# A nanobody against an OmpR/PhoB-type domain

## The starting design

The starting design was a nanobody (VHH) set against a largely loop-built surface of an OmpR/PhoB-type domain-containing protein from Betaproteobacteria. All structures and binding outcomes described here were computed, and none was measured in an assay.

Target sequence: MAFFIRLELQSQLPVCASWSRTMPSPSPLAEPVPAGRRLRFAGWTLDTGNRTLHHPDGQATRLSRSAHALLTAFLEHPFETLSRERLSSALLRDYTADDRLIDVHVSQIRRRLGRRNDGGAYIRTLRSEGYVFIVPVDVE

Starting nanobody: EVQLVESGGGLVQAGGSLRLSCVASGITISGRPLAWYRQPPGNERDWVATIGGSFTYYADSVKGRFTVSRDNAKNTLYLQMNSLEPEDTATYYCWDYRLRIWGQGTLVTVSS

Here is the predicted structure of the unmutated complex.
């Protein structure tokens, strides 16, 4: 038998003045992403300031510039389909007719991330459309 | 100006059902990745569900009980919550991934 004791909050008085640091901002947000932001997903952390990817177990690996740029693009646009052209632009390169360079980079990121604890993937391929990052991301 | 406005929260008995709404203005939600998050009292905000294009994604704690959907004609995101448990008590927020904006939240209280 579970006893559910209602806190003072459930007496219909919101205690907004004591809200935690995790309360949302009510204002519309500009989209500045300053250098050095930390992006968290499924226990991983990407530190964009030093291109370091922190494994949930605590190990850290420095990413190549291309791996960092591509992973950052995914983490800034979770659940959004990113075409090979958009991903190529994230590498600060002109779009090329041969998009297989993007496929190689995505494959390398997939290998580095492995599988989630539930056996699921981090990046889904949408045939003829591109790729989508399918894990929620928190920006610090 | 873009706004997300949640509604439909309230007090419900354990085992009950509730449907939350998030009405968007200033954007068209069709095809946009949108999510529900919740913040239990005194805790950090947790991801609940995402609808992105034609796919839906759920946190393990709500799979099989919650359904995210959208009505493009009403520009509204929904969260259907069934088999509610006291642990589902939280303020529920909708989130737009492209603009990175939150709604104001709607409180759901599940009593045992």
């Amino acid at each position: 038998m579970a006893f559910f004791i209602r806190l003072e909050l459930q007496s219909q008085l919101p205690v907004c003045a004591s809200w935690s640091r995790t309360m949302p901002s009510p204002s519309p947000l500009a989209e500045p992403v300053p250098a050095g932001r930390r992006l968290r997903f499924a226990g991983w952390t990407l530190d964009t300031g030093n291109r370091t990817l922190h494994h949930p177990d605590g190990q850290a690996t420095r990413l190549s510039r291309s791996a960092h740029a591509l992973l950052t693009a995914f983490l800034e646009h979770p659940f959004e389909t990113l075409s090979r052209e958009r991903l190529s632009s994230a590498l600060l390169r002109d779009y090329t007719a041969d998009d297989r360079l993007i496929d190689v980079h995505v494959s390398q990121i997939r290998r580095r991330l492995g599988r989630r604890n539930d056996g699921g993937a981090y990046i889904r391929t949408l045939r003829s459309e591109g790729y989508v990052f399918i894990v929620p991301v928190d920006v610090e | 100006e873009v706004q997300l406005v949640e509604s439909g929260g309230g007090l419900v008995q354990a085992g009950g059902s509730l449907r939350l709404s998030c009405v968007a203005s200033g954007i068209t939600i069709s095809g946009r990745p949108l999510a529900w998050y919740r913040q239990p009292p005194g805790n950090e905000r947790d991801w609940v569900a995402t609808i992105g294009g034609s796919f839906t994604y759920y946190a393990d704690s709500v799979k099989g009980r919650f359904t995210v959907s959208r009505d493009n004609a009403k520009n509204t995101l929904y969260l259907q919550m069934n088999s509610l448990e006291p642990e589902d008590t939280a303020t529920y927020y909708c989130w737009d991934y492209r603009l990175r904006i939150w709604g104001q939240g709607t409180l759901v209280t599940v009593s045992s």

Residues are numbered sequentially along each chain, rather than by an antibody scheme.

The binder's Pro33 in CDR1, Thr50 and Tyr57 in CDR2, and Tyr97 in CDR3 all lay against the target's Phe79. Tyr57 also reached the target's Ile134, and Tyr97 its Pro78. The binder's Phe55 rested on a target strand at Arg124 and Leu126. In CDR3, Arg98 formed a salt bridge with the target's Glu80, and Arg100 a hydrogen bond to the backbone of its Glu76. From the framework, Trp47 and Trp102 met the target's Pro136 and Pro24 respectively, while Asp60 sat near the target's similarly charged Asp118.

Each variant was built on and compared with the best design so far, called the template.

## Y97P

In the Y97P variant, predicted recognition of the target was much poorer. The tyrosine had covered the target's Pro78 and Phe79, and with proline no reliable pose emerged. Proline restricts the backbone and cannot donate a hydrogen bond, either of which may have unsettled CDR3.

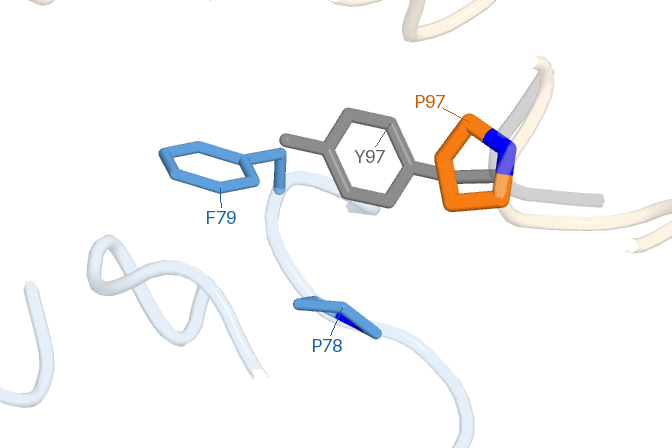
Y97P laid onto the template's pose, with the old side chain in gray, the new one in orange and the target's Pro78 and Phe79 in blue. These views use one predicted model apiece and draw its polar contacts as dashes; a bond that most other predictions lack is treated as absent in the text.

## F55I

Predicted binding under F55I was essentially preserved. The pose shifted, and isoleucine only grazed the target's Arg124, whereas phenylalanine had rested on both Arg124 and Leu126. The ring therefore seemed dispensable, but without a gain the template stayed unchanged.

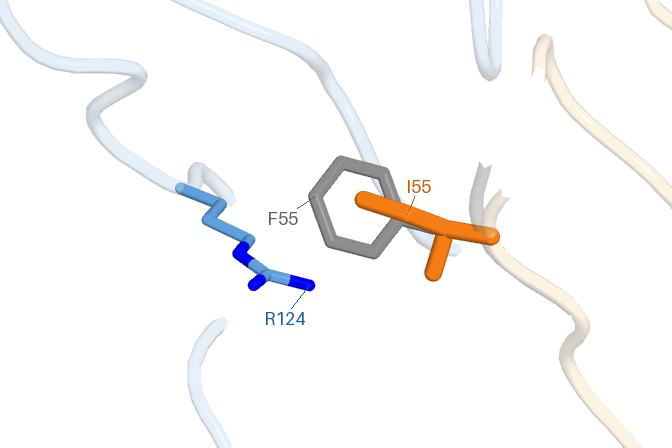
F55I beside the target's Arg124, with the old binder laid onto the new pose.

## Y57M

Once Y57M was made, the binder was expected to grip the target far more loosely. Tyrosine had spanned the target's Phe79 and Ile134, but the methionine variant could not be placed with confidence. A flexible hydrophobic chain was apparently no substitute for a flat, rigid ring.

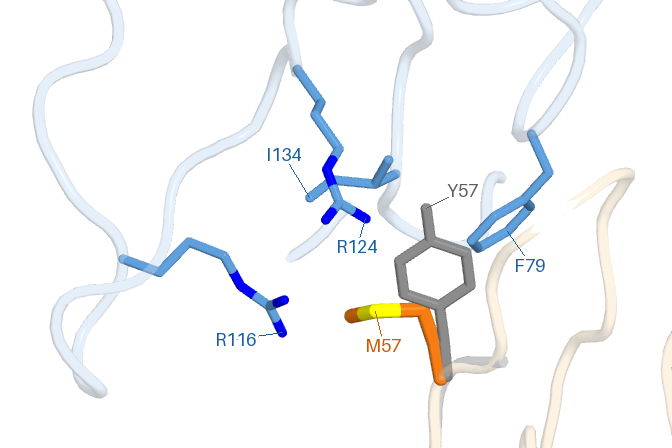
Y57M laid onto the template's pose, near the target's Phe79, Arg124 and Ile134.

## P33N

With P33N, the complex was predicted to form much less readily. The binder's proline had lain against the target's Phe79, and asparagine left no dependable pose. The change probably both loosened CDR1 and put a polar amide where a nonpolar ring had fitted.

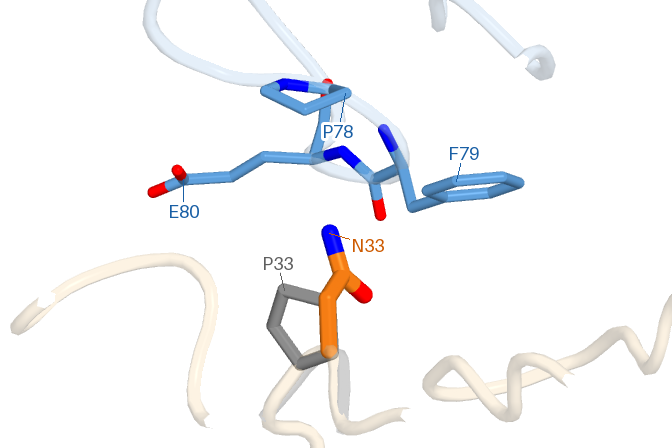
P33N laid onto the template's pose, near the target's Pro78, Phe79 and Glu80.

## Y97N

The Y97N variant showed better predicted recognition of the target. In a shifted pose, tyrosine's packing against the target's Pro78 and Phe79 gave way to a hydrogen bond from asparagine to the Pro78 backbone. A small amide able to pair with exposed loop backbone seemed to suit this spot better than a large ring. Y97N entered the template.

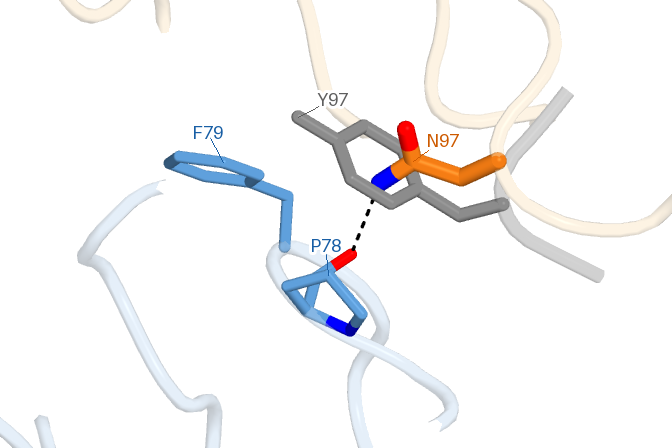
Y97N beside the target's Pro78 and Phe79.

## G52V+F55Y

Under G52V+F55Y, computed binding was severely impaired, and no credible pose remained. The binder's Gly52 had skimmed the target's Phe79, while Phe55 had covered Arg124 and Leu126. Both changes added bulk to CDR2 and may have crowded it, though their effects could not be separated.

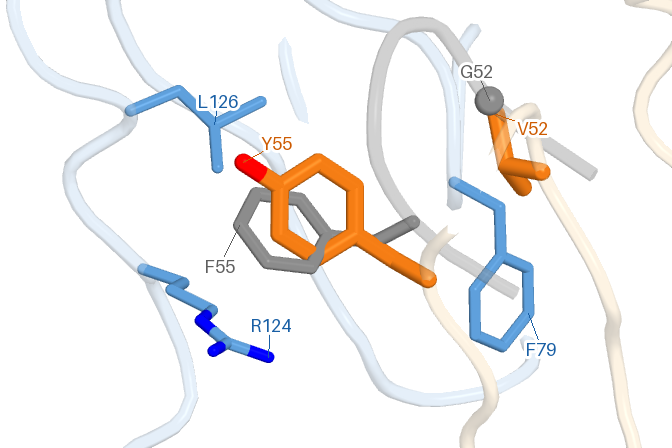
G52V+F55Y with the target's Phe79, Arg124 and Leu126.

## F55W

After F55W, the binder was predicted to hold the target much more loosely. The contacts with the target's Arg124 and Leu126 gave way to an uncertain pose. Since the smaller isoleucine had been tolerated, tryptophan was plausibly too large for this position.

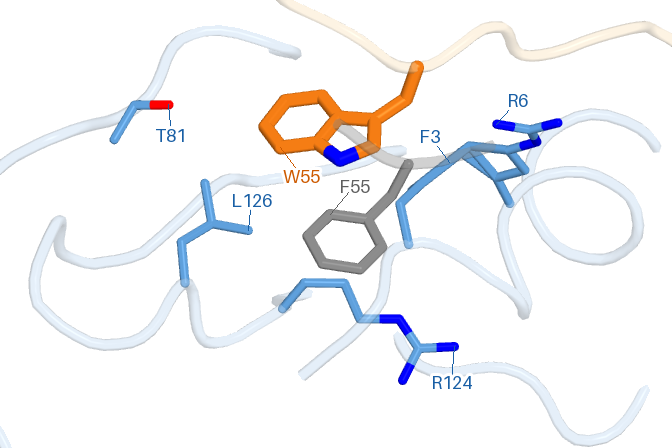
F55W among target residues including Thr81, Arg124 and Leu126.

## N97I+R100F

The N97I+R100F complex was expected to form far less readily, and it had no reliable pose. The binder's Asn97 and Arg100 had hydrogen-bonded to the target backbone at Pro78 and Glu76, respectively. Neither hydrophobic replacement can make such a bond through its side chain, which may explain the loss, although either change could have dominated.

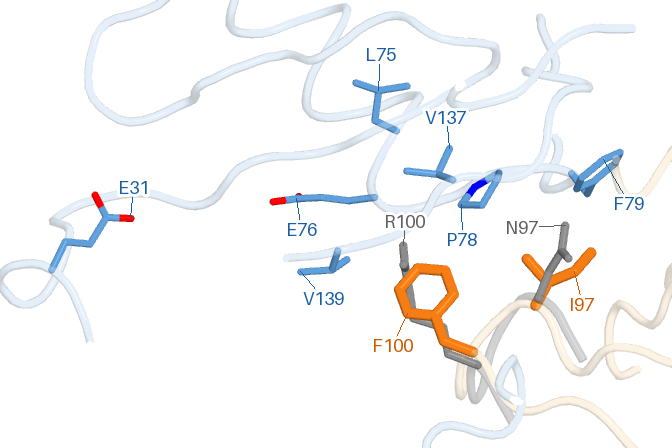
N97I+R100F near the target's Glu31, Glu76, Pro78 and Phe79.

## L99V+R100D

In the L99V+R100D variant, modelled recognition was much poorer, again without a trustworthy pose. The binder's Leu99 had made no lasting contact, whereas Arg100 had bonded to the backbone of the target's Glu76. Replacing a long, positive donor with a short acid near target glutamates was a plausible cause, but it was not tested alone.

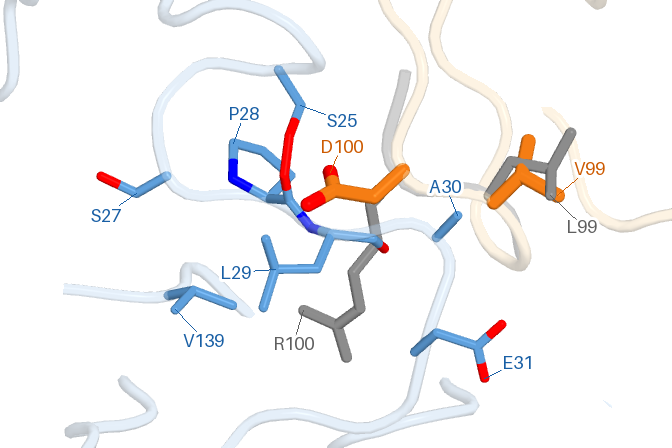
L99V+R100D laid onto the template's pose, near the target's Ser27 to Glu31 and Val139.

## I101T

Predicted binding under I101T was impaired. Neither residue at this CDR3 position touched the target consistently, yet the binder adopted a different pose. The contacts did not explain the result, though isoleucine may have helped support the loop.

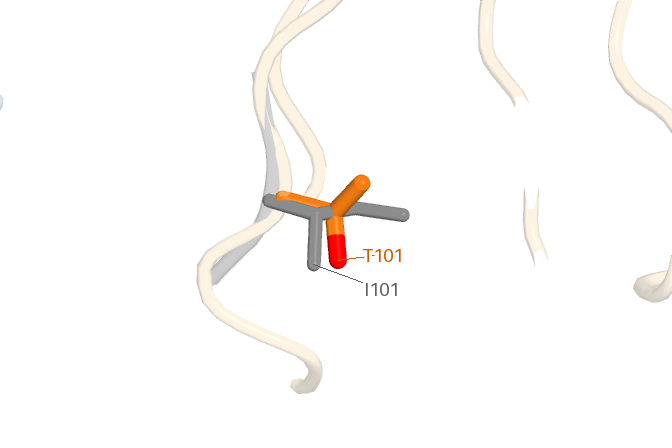
I101T with the old binder laid onto the new pose and no target residue close enough to be drawn.

## Y57E

Once Y57E was made, the expected grip was looser than the template's. Glutamate kept contact with the target's Ile134 and formed a salt bridge with Arg124, but gave up Phe79. As the pose shifted, the binder's Phe55 left the target's Arg124 and settled on Phe79 and Val132. These gains apparently did not repay the loss of the tyrosine ring.

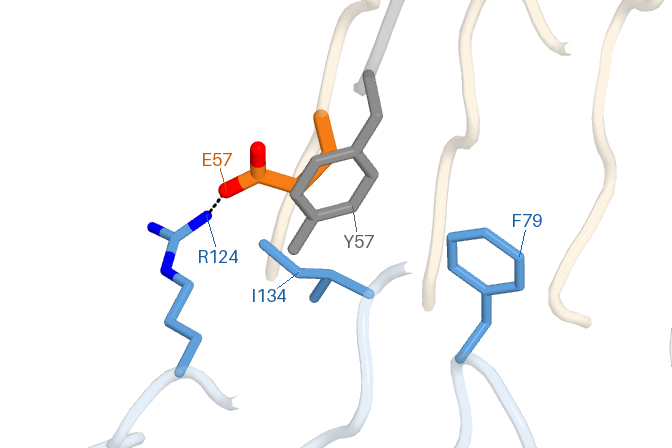
Y57E with the target's Phe79, Arg124 and Ile134.

## L34I+F55L

With L34I+F55L, the complex was predicted to form more readily. Position 34 in CDR1 made no regular target contact before or after. In a shifted pose, the binder's Leu55 kept the packing on the target's Leu126 but not on Arg124. A compact aliphatic side chain may have fitted better there, or Ile34 may have acted indirectly, so neither earned sole credit. Both entered the template.

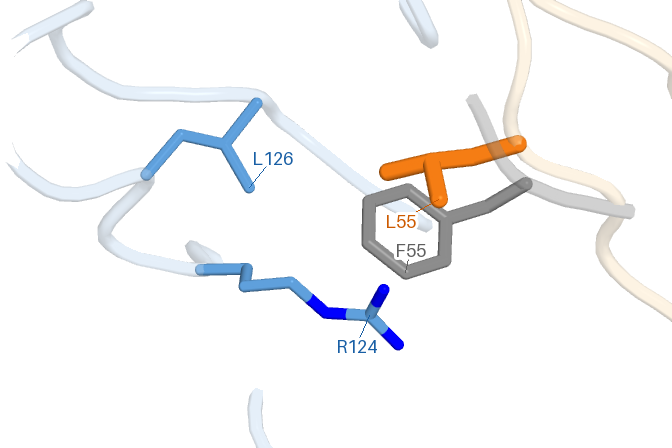
The F55L change of this variant beside the target's Arg124 and Leu126.

## L99R

In the L99R variant, predicted recognition was better. Neither leucine nor arginine made a persistent contact from this CDR3 position, so the contacts offered no explanation. Arginine might have been more comfortable in solvent, or drawn from a distance toward the target's glutamates. L99R was carried forward.

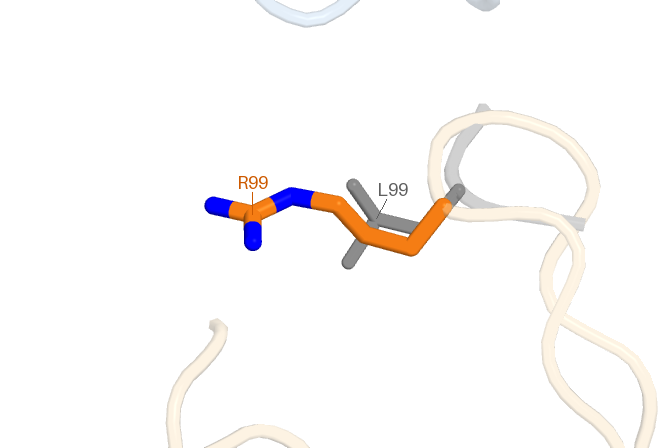
L99R with the old binder laid onto the new pose and no target residue near enough to be drawn.

## Y57G+R98S

Modelled binding under Y57G+R98S was greatly impaired. The binder's Tyr57 had spanned the target's Phe79 and Ile134, but glycine only brushed Phe79. Arg98, which by now lay along the target's Pro28 and Leu29 as well as pairing with Glu80, became a serine that scarcely reached Glu80. The pose shifted and the binder's Leu55 picked up the target's Val132, apparently poor compensation for the two large side chains removed together.

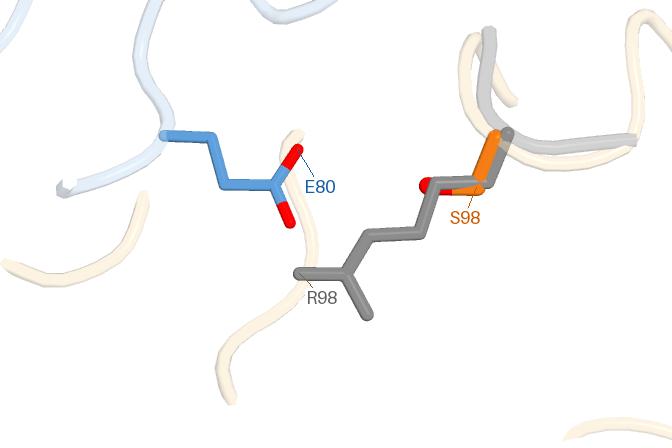
The R98S change of this variant beside the target's Glu80, with the old binder laid onto the new pose.

## G31S

After G31S, the binder was expected to grip about as tightly as the template. The pose shifted, but neither glycine nor serine at this CDR1 position held a contact with the target. The small addition seemed to be tolerated, and it was not kept.

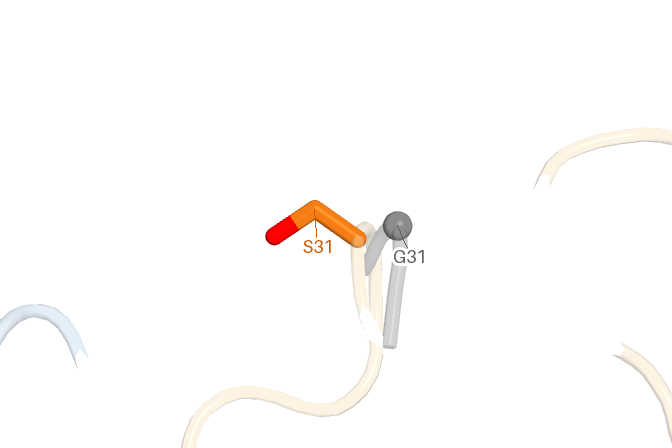
G31S with the old binder laid onto the new pose and no target residue within drawing range.

## T50L+R98Q

With T50L+R98Q, the complex was predicted to form far less readily, and its pose was uncertain. The binder's Thr50 had sat against the target's Phe79, where leucine may have been too bulky. Glutamine lacked the charge for Arg98's salt bridge with the target's Glu80, and was shorter than the chain that had lain on Pro28 and Leu29. Either change could have been responsible.

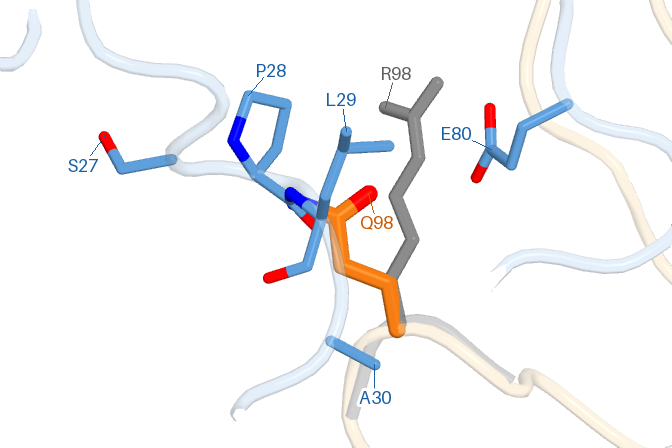
The R98Q change of this variant laid onto the template's pose, near the target's Pro28, Leu29 and Glu80.

## Y57P

In the Y57P variant, computed recognition was much poorer. Proline still met the target's Phe79 but lost Ile134, and it may also have strained the CDR2 backbone. As with the other replacements here, it apparently could not do the work of the aromatic ring.

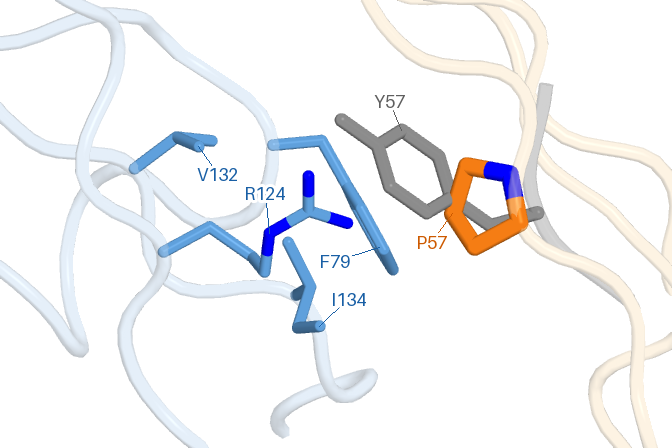
Y57P with the target's Phe79, Arg124, Val132 and Ile134.

## The final design

The best design carried L34I+F55L+Y97N+L99R. Its predicted binding was far better than that of the starting design, and its interface was modelled with confidence.

Final nanobody: EVQLVESGGGLVQAGGSLRLSCVASGITISGRPIAWYRQPPGNERDWVATIGGSLTYYADSVKGRFTVSRDNAKNTLYLQMNSLEPEDTATYYCWDNRRRIWGQGTLVTVSS

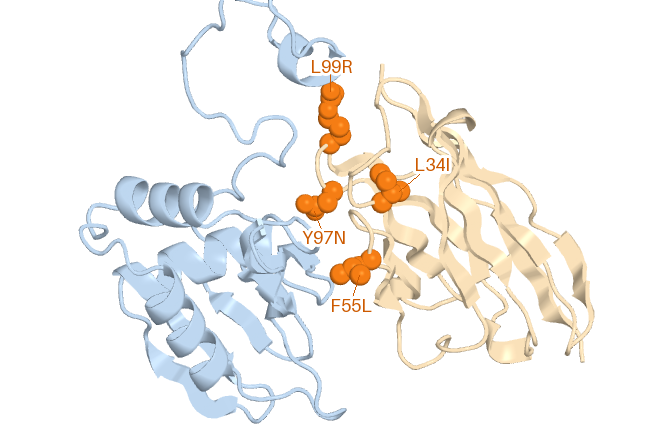
The whole final complex, with the target in pale blue, the binder in pale orange and the side chains that differ from the start as orange spheres.

## What the predictions favor against this target

The predictions favored a nonpolar cradle for the target's Phe79, formed in the final model by the binder's Pro33, Trp47, Thr50 and Tyr57. Position 57 was best served by tyrosine, which also reached the target's Ile134, and every replacement tried there fared worse. Position 55 accepted a medium-sized hydrophobic residue, although leucine was not among the main contacts in the final model.

In CDR3, the predictions favored polar and positive side chains. The binder's Asn97 ended up against the target's Pro78, hydrogen-bonded to the backbone of Glu76. Arg98 paired with the target's Glu80 and lay along Pro28 and Leu29, while Arg100 bonded to the backbone of the target's Glu31. The case for these two arginines rested on their contacts and on paired changes. Arginine was also preferred to leucine at position 99, without a direct contact.

The predictions argued against proline at binder positions 57 and 97, asparagine at 33, tryptophan at 55 and threonine at 101. Less directly, they discouraged added bulk at 50 and 52 and the removal of charge or hydrogen-bond donors from CDR3.